Minibinder variants against a DUF2487 family protein from Bacillaceae

Target sequence: MRWNENDAKTYQSAKEYVDTAIIPLLPVAGGKEQEEAVRMGEFTSYLTDFLERQYTGRVYLLPPFTYLKEESTEDRLERLKTWTEHFKNQGFSHFLYVTSDSRWRQADARDLGELVWIPAFSLAEMDTNKRQQSIEQQAQQIIPLMTEKWS

Starting binder sequence: NLALKLAERILEEPKKLRGEERAALSRYIYYALEKGENGSVEYLKKRYQEAETEVDRKILAELIKVLEELEREEQQ

Predicted starting complex, target first:
Amino acid sequence: MRWNENDAKTYQSAKEYVDTAIIPLLPVAGGKEQEEAVRMGEFTSYLTDFLERQYTGRVYLLPPFTYLKEESTEDRLERLKTWTEHFKNQGFSHFLYVTSDSRWRQADARDLGELVWIPAFSLAEMDTNKRQQSIEQQAQQIIPLMTEKWS
Amino acid sequence: NLALKLAERILEEPKKLRGEERAALSRYIYYALEKGENGSVEYLKKRYQEAETEVDRKILAELIKVLEELEREEQQ
Repeated sequence: MRWNENDAKTYQSAKEYVDTAIIPLLPVAGGKEQEEAVRMGEFTSYLTDFLERQYTGRVYLLPPFTYLKEESTEDRLERLKTWTEHFKNQGFSHFLYVTSDSRWRQADARDLGELVWIPAFSLAEMDTNKRQQSIEQQAQQIIPLMTEKWS
Repeated sequence: NLALKLAERILEEPKKLRGEERAALSRYIYYALEKGENGSVEYLKKRYQEAETEVDRKILAELIKVLEELEREEQQ
């Protein structure tokens, strides 16, 4: 399921079937760091889009969790905790956080759910087919982590 | 709305499903609800005829069975 009006309407009748949230974690920056932040965000968005399509009807792809690179680890972790608690109260049992920002590898998000860090690579020089194949290859590392939680 | 009744009826009689089966269930419930009342019956039967995996066939057969029961109840 995606964050759009049609899926939100369908979700009201399907809540008990939708138990897994994917939360993309996207850094935001301007200036010298902007190209890297955009690359991370773009890669993560393609990857999470693909993951949701594999498990449509069980997985809800939530809006990206965005943060300025200057935001402290404590503050962004606190905000992410608030998001996670909100959706736990809506009935989500499994949380997958997907990011290319290595600063999350040092964060203690494990109590909130499953954190997946995958280094971003540039998609800009790839044609559509090569981009899709590259994303599918990366998704194969994540899919077992998702399905293991569902056993 | 038969798709809504289908979704509700399945929850009344929960089954222990493996992860792939549970994912298939959720997928076909989502698409049945998205198709609305007139699309759900034809959609599931078409998907059953086209199913390539035993997981999908099992889940679709169960959903079609429940849907046919709901249709009979409405004719009463």

Every structure and outcome here is a computed prediction, not a laboratory measurement.

1. Q: Leucine 4, in the binder's first helix, only grazes target Ser13. Is the leucine 4 to glutamate variant a stronger binder than the starting sequence? A: Yes, it is predicted to be stronger, and it becomes the parent sequence on which further mutations are made. Glu4 also just grazes Ser13, while binder Arg22 stops packing against target Tyr17 and binder Ser26 loses its hydrogen bond to that residue. The contacts do not explain the gain.

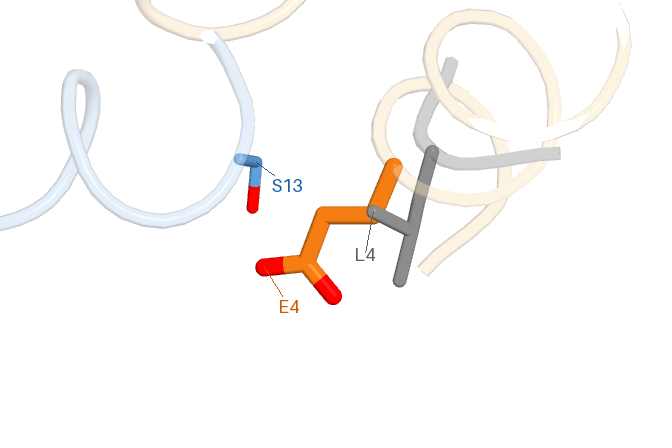
Leucine 4 to glutamate beside target Ser13, with the old side chain gray, the new one orange and target residues blue. Dashes in these pictures mark polar contacts in a single prediction; some don't hold up in repeat predictions, and the text doesn't count them.

2. Q: Serine 26, in the binder's second helix, rests against target Gly57 and Arg58. How does serine 26 to glutamate look for binding? A: Poor; predicted binding deteriorates sharply, and Ser26 stays. The variant cannot be placed reliably on the target. A long, charged side chain may not fit so close to this target loop.

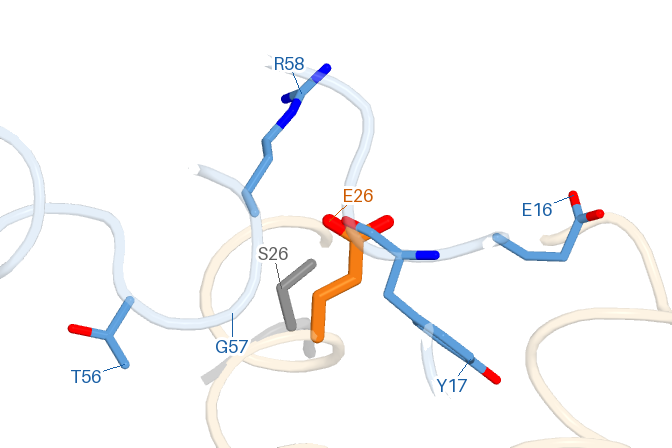
Serine 26 to glutamate, overlaid on the parent's pose, with target Tyr17, Gly57 and Arg58.

3. Q: Alanine 23, in the binder's second helix, makes no lasting contact with the target. Is alanine 23 to serine worth it? A: Probably, yes. A gain in binding is predicted, and Ser23 joins the parent sequence. It hydrogen-bonds to target Arg58, as the backbone of binder Gly19 now does too. Target Glu16 gains packing from binder Pro14 and a hydrogen bond to its backbone from binder Arg22. The small hydroxyl plausibly helps hold Arg58 in place.

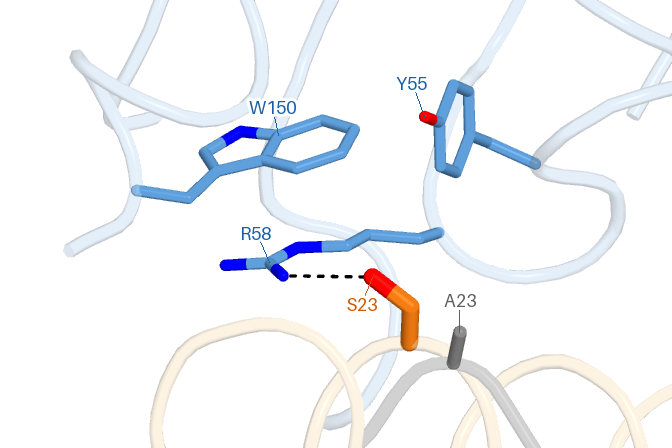
Alanine 23 to serine, with target Tyr55, Arg58 and Trp150.

4. Q: Binder Ser26 now hydrogen-bonds to the backbone of target Tyr17 and lies against Tyr17, Gly57 and Arg58. Consider serine 26 to alanine. Does it raise, lower or preserve binding? A: It lowers predicted binding and is dropped. Ala26 still meets Gly57 and Arg58 but lets go of Tyr17, and binder Ala7 and Ile10 each lose a Tyr17 contact. Small size seems insufficient without the hydroxyl.

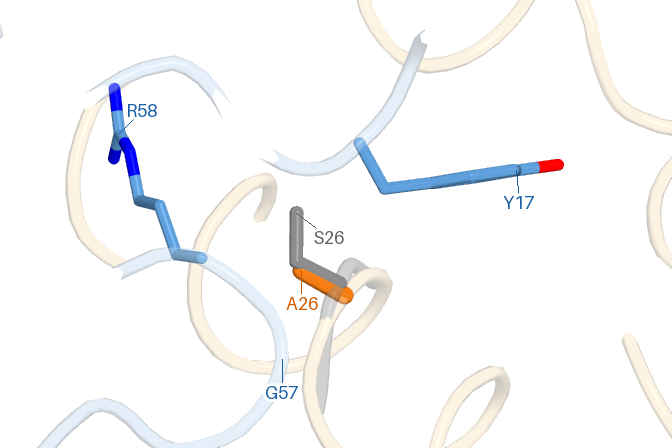
Serine 26 to alanine, with target Tyr17, Gly57 and Arg58.

5. Q: Isoleucine 29, in the binder's second helix, leans on target Tyr17. Is the isoleucine 29 to tryptophan variant a stronger binder than the parent sequence? A: No, it is predicted to be much weaker, so Ile29 stays. No dependable binding arrangement emerges. The double ring is probably too bulky for the space beside Tyr17.

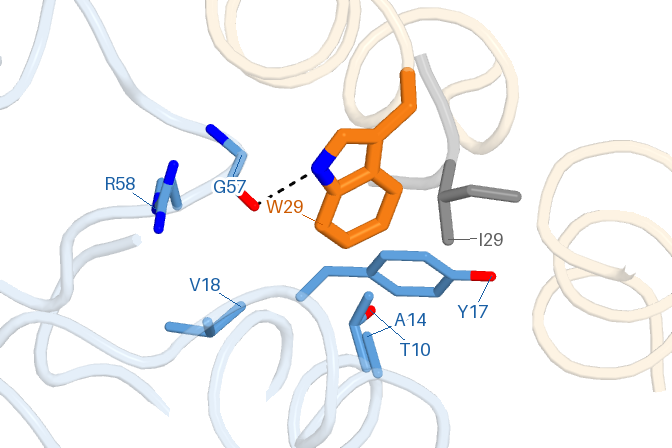
Isoleucine 29 to tryptophan, with target Thr10, Ala14, Tyr17 and Val18.

6. Q: Binder Ser26 links the target's Tyr17 backbone with the loop at Gly57 and Arg58. How does serine 26 to aspartate look for binding? A: Poor; modelled binding falls steeply, and the parent sequence stands. As with glutamate, the binder's placement is uncertain. Since the shorter acid also fails, burying a charge may be costly here, even near an arginine.

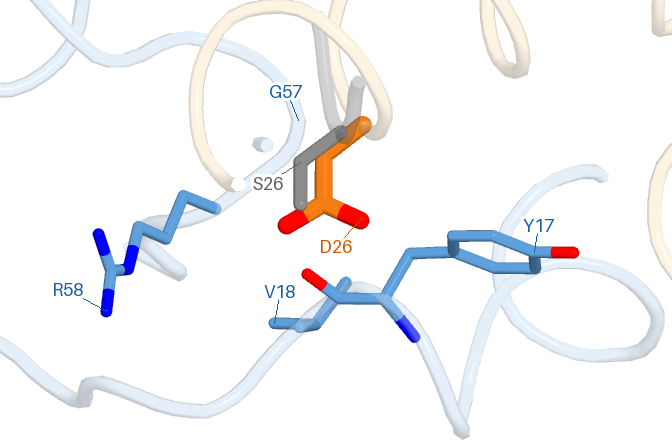
Serine 26 to aspartate, overlaid on the parent's pose, with target Tyr17, Gly57 and Arg58.

7. Q: Alanine 7, in the binder's first helix, touches target Tyr17 and hydrogen-bonds to it through its own backbone. Is alanine 7 to phenylalanine worth it? A: Probably not; binding is predicted to fall a long way, and Ala7 stays. Phe7 reaches target Ser13 and Tyr17, but binder Ile10, Pro14 and Arg22 lose contacts with target Tyr17, Glu16 and Asp19, respectively. The ring may wedge the surfaces apart.

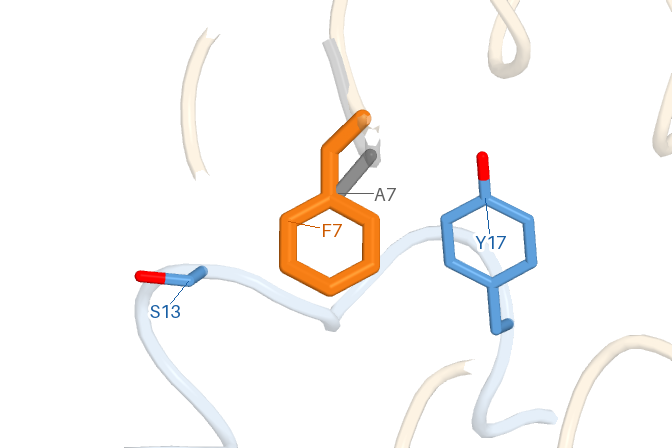
Alanine 7 to phenylalanine, with target Ser13 and Tyr17.

8. Q: On the binder's second helix, Ser26 contacts target Tyr17, Gly57 and Arg58, while Leu33 covers target Thr10, Ser13 and Ala14. Consider serine 26 to methionine with leucine 33 to phenylalanine. Does the pair raise, lower or preserve binding? A: It greatly lowers predicted binding, and neither mutation is kept. The modelled complex is too uncertain to interpret. Crowding is plausible, but the two effects cannot be separated.

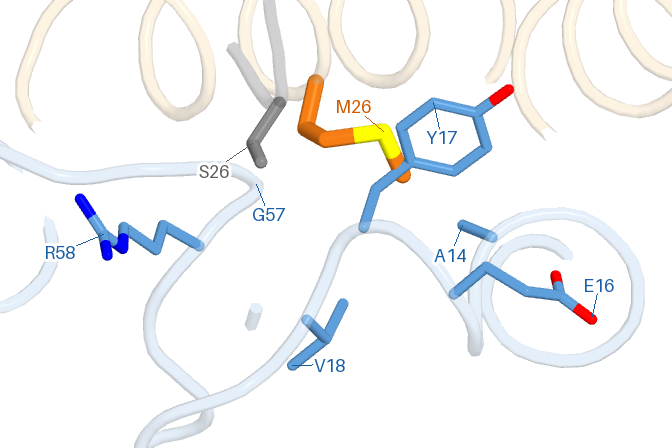
Serine 26 to methionine, overlaid on the parent's pose, with target Tyr17, Gly57 and Arg58.

9. Q: Binder Ile29 touches target Tyr17. Its neighbor Tyr30 nestles among target Met1, Asp7, Thr10, Thr56 and Gly57 and hydrogen-bonds to Asp7. Does isoleucine 29 to serine with tyrosine 30 to arginine give a stronger binder? A: No, a far weaker one is predicted, and both mutations are dropped. The variant finds no convincing position on the target. Losing nonpolar and aromatic packing is a likely cause, though each mutation's share is unknown.

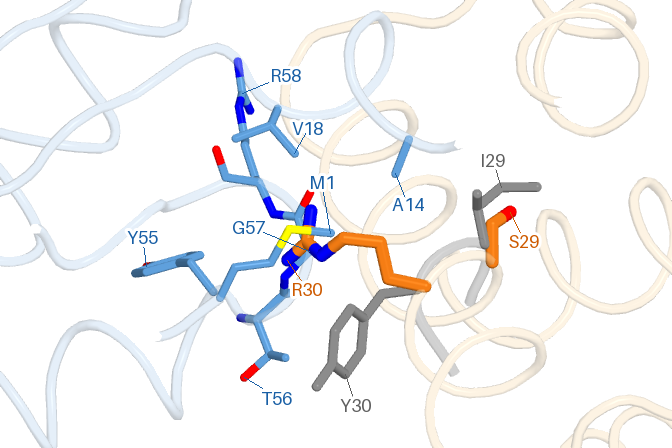
Isoleucine 29 to serine and tyrosine 30 to arginine, overlaid on the parent's pose, with target Met1, Ala14, Thr56 and Gly57.

10. Q: Binder Ile29 has target Tyr17 as its only partner across the interface. How does isoleucine 29 to leucine look for binding? A: Poor; computed binding deteriorates, though less than with tryptophan, and Ile29 stays. Leu29 still meets Tyr17. Binder Ile10 and Leu11 gain Tyr17 contacts and binder Arg27 bonds to the backbone of target Gln54, but packing is lost between binder Ala7 and Tyr17 and between binder Leu33 and target Ala14. Isoleucine's branching apparently fits better.

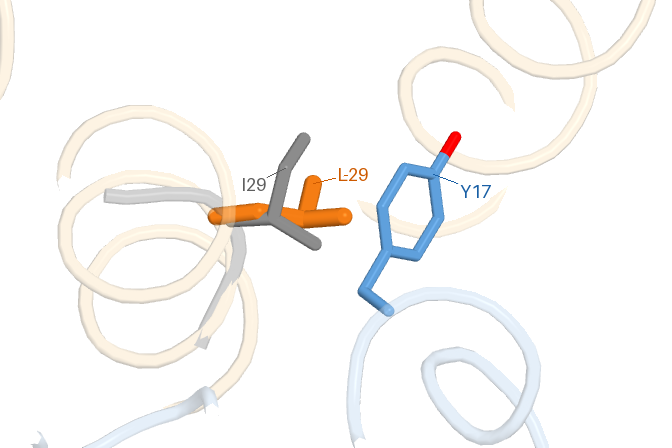
Isoleucine 29 to leucine, with target Tyr17.

11. Q: Arginine 27, in the binder's second helix, merely brushes target Thr56 and Gly57. Is arginine 27 to histidine worth it? A: Probably not; a large drop in binding is predicted, so Arg27 stays. His27 brushes the same residues, while binder Ala7 and Arg22 lose packing with target Tyr17 and Asp19, respectively. These shifts do not readily explain so large a loss.

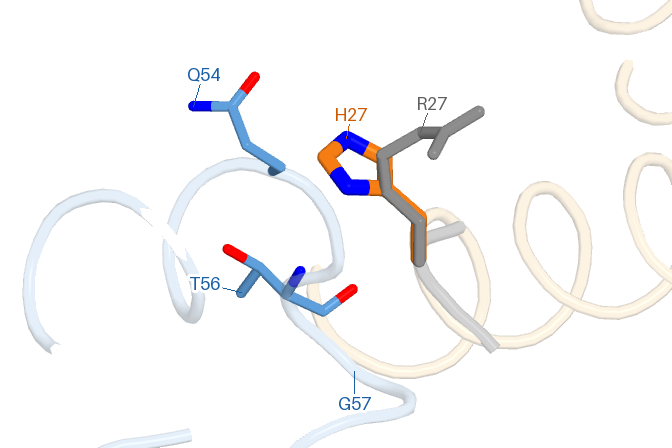
Arginine 27 to histidine, with target Gln54, Thr56 and Gly57.

12. Q: Binder Ser23 hydrogen-bonds to target Arg58. Consider serine 23 to tryptophan. Does it raise, lower or preserve binding? A: It sharply lowers modelled binding and is dropped. Trp23 trades the hydrogen bond for packing against target Tyr55, and the binder's first helix loses contacts with target Glu16 and Tyr17. The bulky ring may shift the whole binder.

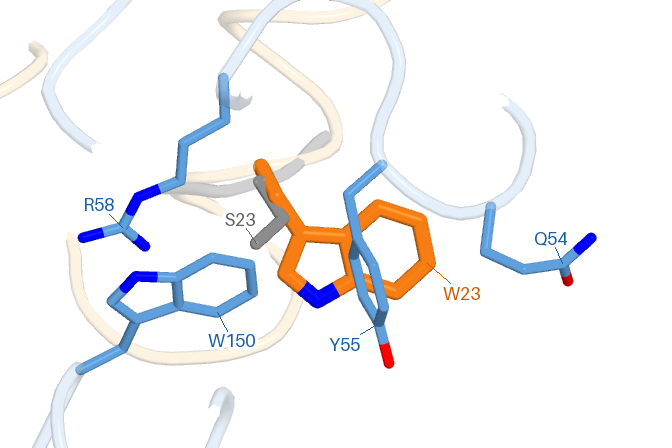
Serine 23 to tryptophan, with target Gln54, Tyr55, Arg58 and Trp150.

13. Q: Serine 23 to aspartate replaces the same binder partner of target Arg58. Is this variant a stronger binder than the parent sequence? A: No, it is expected to be much weaker, and Ser23 stays. No trustworthy complex is obtained. Aspartate can pair with arginine, but this spot seems to need a smaller, neutral group.

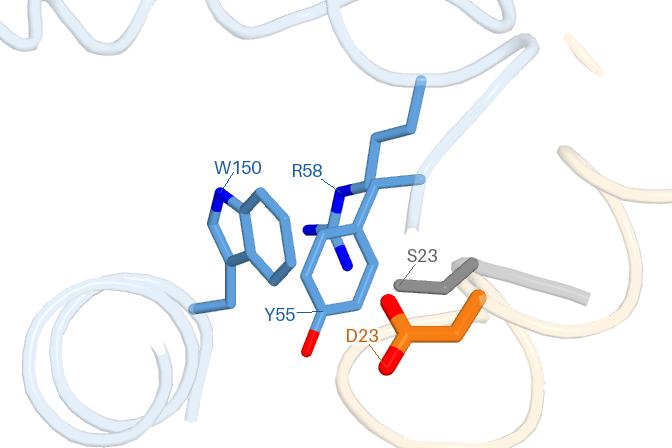
Serine 23 to aspartate, overlaid on the parent's pose, with target Tyr55, Arg58 and Trp150.

14. Q: In the binder's first helix, the Ile10 backbone hydrogen-bonds to target Tyr17, and Pro14 sits against target Glu16 and Tyr17. How does isoleucine 10 to leucine with proline 14 to leucine look for binding? A: Promising: predicted binding improves, and both mutations enter the parent sequence. Leu14 keeps proline's partners, while Leu10 only skims Tyr17. Binder Leu11 gains packing on Tyr17, and binder Ala7, Arg22 and Leu33 each lose a packing contact. The helix may settle more favorably, but neither mutation can be credited alone.

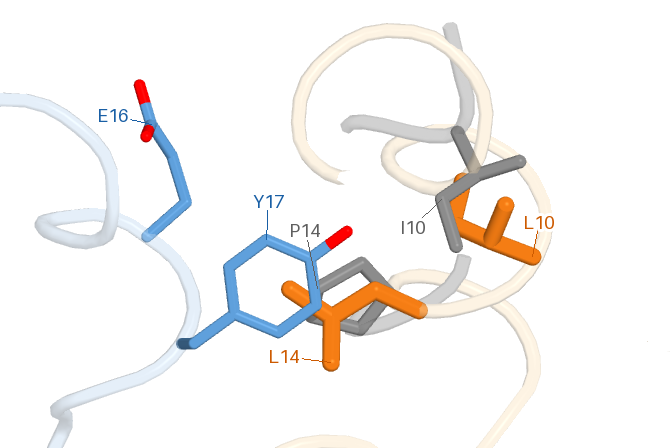
Isoleucine 10 to leucine and proline 14 to leucine, with target Glu16 and Tyr17.

15. Q: Arginine 18, in the loop between the binder's first two helices, hydrogen-bonds through its backbone to target Arg58. Is arginine 18 to valine worth it? A: Probably not; binding is predicted to fall, and Arg18 stays. Val18 makes no consistent contact, and binder Gly19 also loses its bond to Arg58, although binder Arg22 and Leu33 each gain a contact. Branched valine may bend the loop away from Arg58.

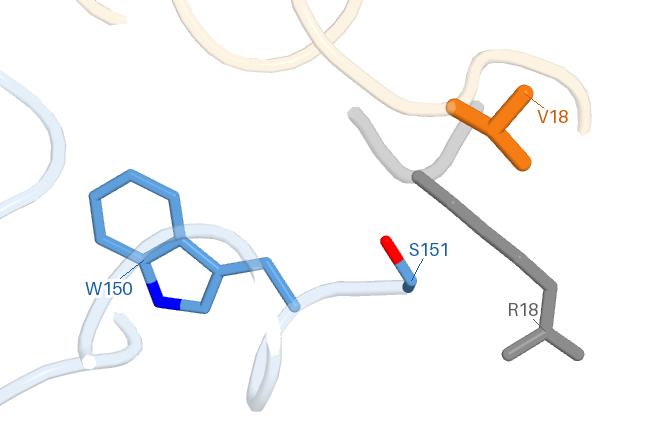
Arginine 18 to valine, with target Trp150 and Ser151.

16. Q: In the same binder loop, the Gly19 backbone also hydrogen-bonds to target Arg58. Consider glycine 19 to alanine. Does it raise, lower or preserve binding? A: It lowers predicted binding severely, so Gly19 stays. The binder no longer docks with any certainty. The loop may need a backbone shape that favors glycine, or lack room for even a methyl group.

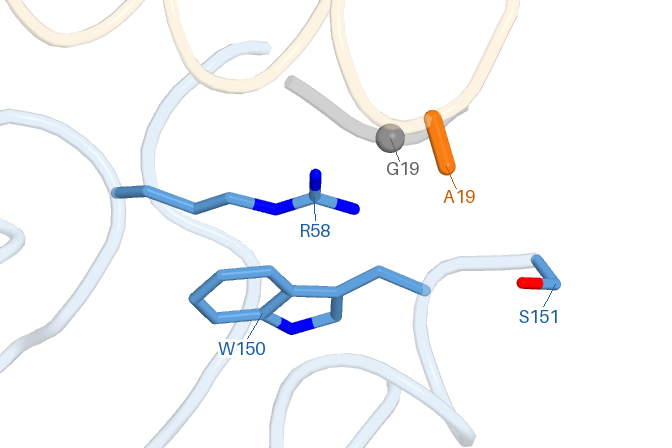
Glycine 19 to alanine, with target Arg58, Trp150 and Ser151.

17. Q: Binder Ser23 still hydrogen-bonds to target Arg58. Is the serine 23 to alanine variant a stronger binder than the current parent sequence? A: No, it is predicted to be weaker, and Ser23 stays. Ala23 makes only glancing contact with target Tyr55. Binder Gly19 and Ser26 lose their hydrogen bonds to the target, and binder Arg22 moves its bond from the backbone of target Glu16 to that of Tyr17. As in variant 3, the hydroxyl appears to support a wider network.

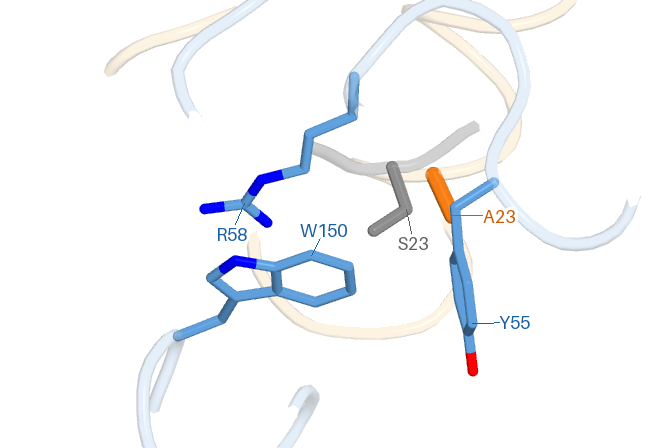
Serine 23 to alanine, with target Tyr55, Arg58 and Trp150.

18. Q: Binder Ser23 and Tyr30 hydrogen-bond to target Arg58 and Asp7, respectively. How does serine 23 to methionine with tyrosine 30 to phenylalanine look for binding? A: Poor; predicted binding deteriorates greatly, and neither mutation is kept. No reliable bound structure results. Removing both hydroxyls probably costs both bonds, but the variant does not show which change matters more.

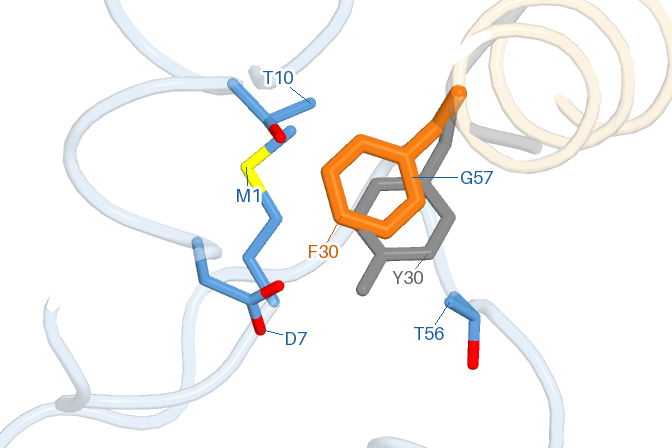
Tyrosine 30 to phenylalanine, overlaid on the parent's pose, with target Met1, Asp7, Thr10, Thr56 and Gly57.

The best design carries Glu4, Leu10, Leu14 and Ser23. It has a confidently modelled interface and is predicted to bind far better than the starting sequence.

Final binder sequence: NLAEKLAERLLEELKKLRGEERSALSRYIYYALEKGENGSVEYLKKRYQEAETEVDRKILAELIKVLEELEREEQQ

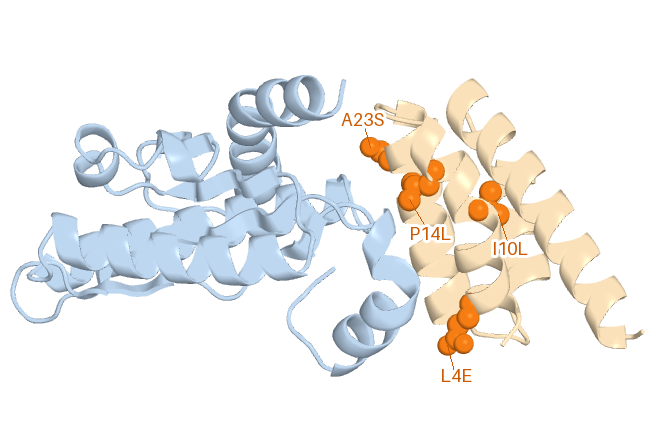
The final complex, with the target pale blue, the binder pale orange and side chains that differ from the start as orange spheres.

The predictions favor a binder that surrounds target Tyr17 with aliphatic side chains: a small Ala7, leucines at 11, 14 and 25, and isoleucine rather than leucine or tryptophan at 29. Binder Tyr30 supplies an aromatic ring and a hydrogen bond to target Asp7, while binder Leu33 covers target Thr10 and Ser13.

Around target Arg58, they favor small, neutral hydrogen-bonding serines at binder positions 23 and 26, with the Arg18 and Gly19 loop offering its backbone. Binder Arg22 adds a salt bridge to target Asp19 despite lying near the like charge of Arg58. Binder Glu4 and Arg27 are also preferred, for reasons the contacts leave unclear. The changes to avoid in the binder are large rings at 7, 23 and 29, acids at 23 and 26, valine at 18 and even alanine at 19.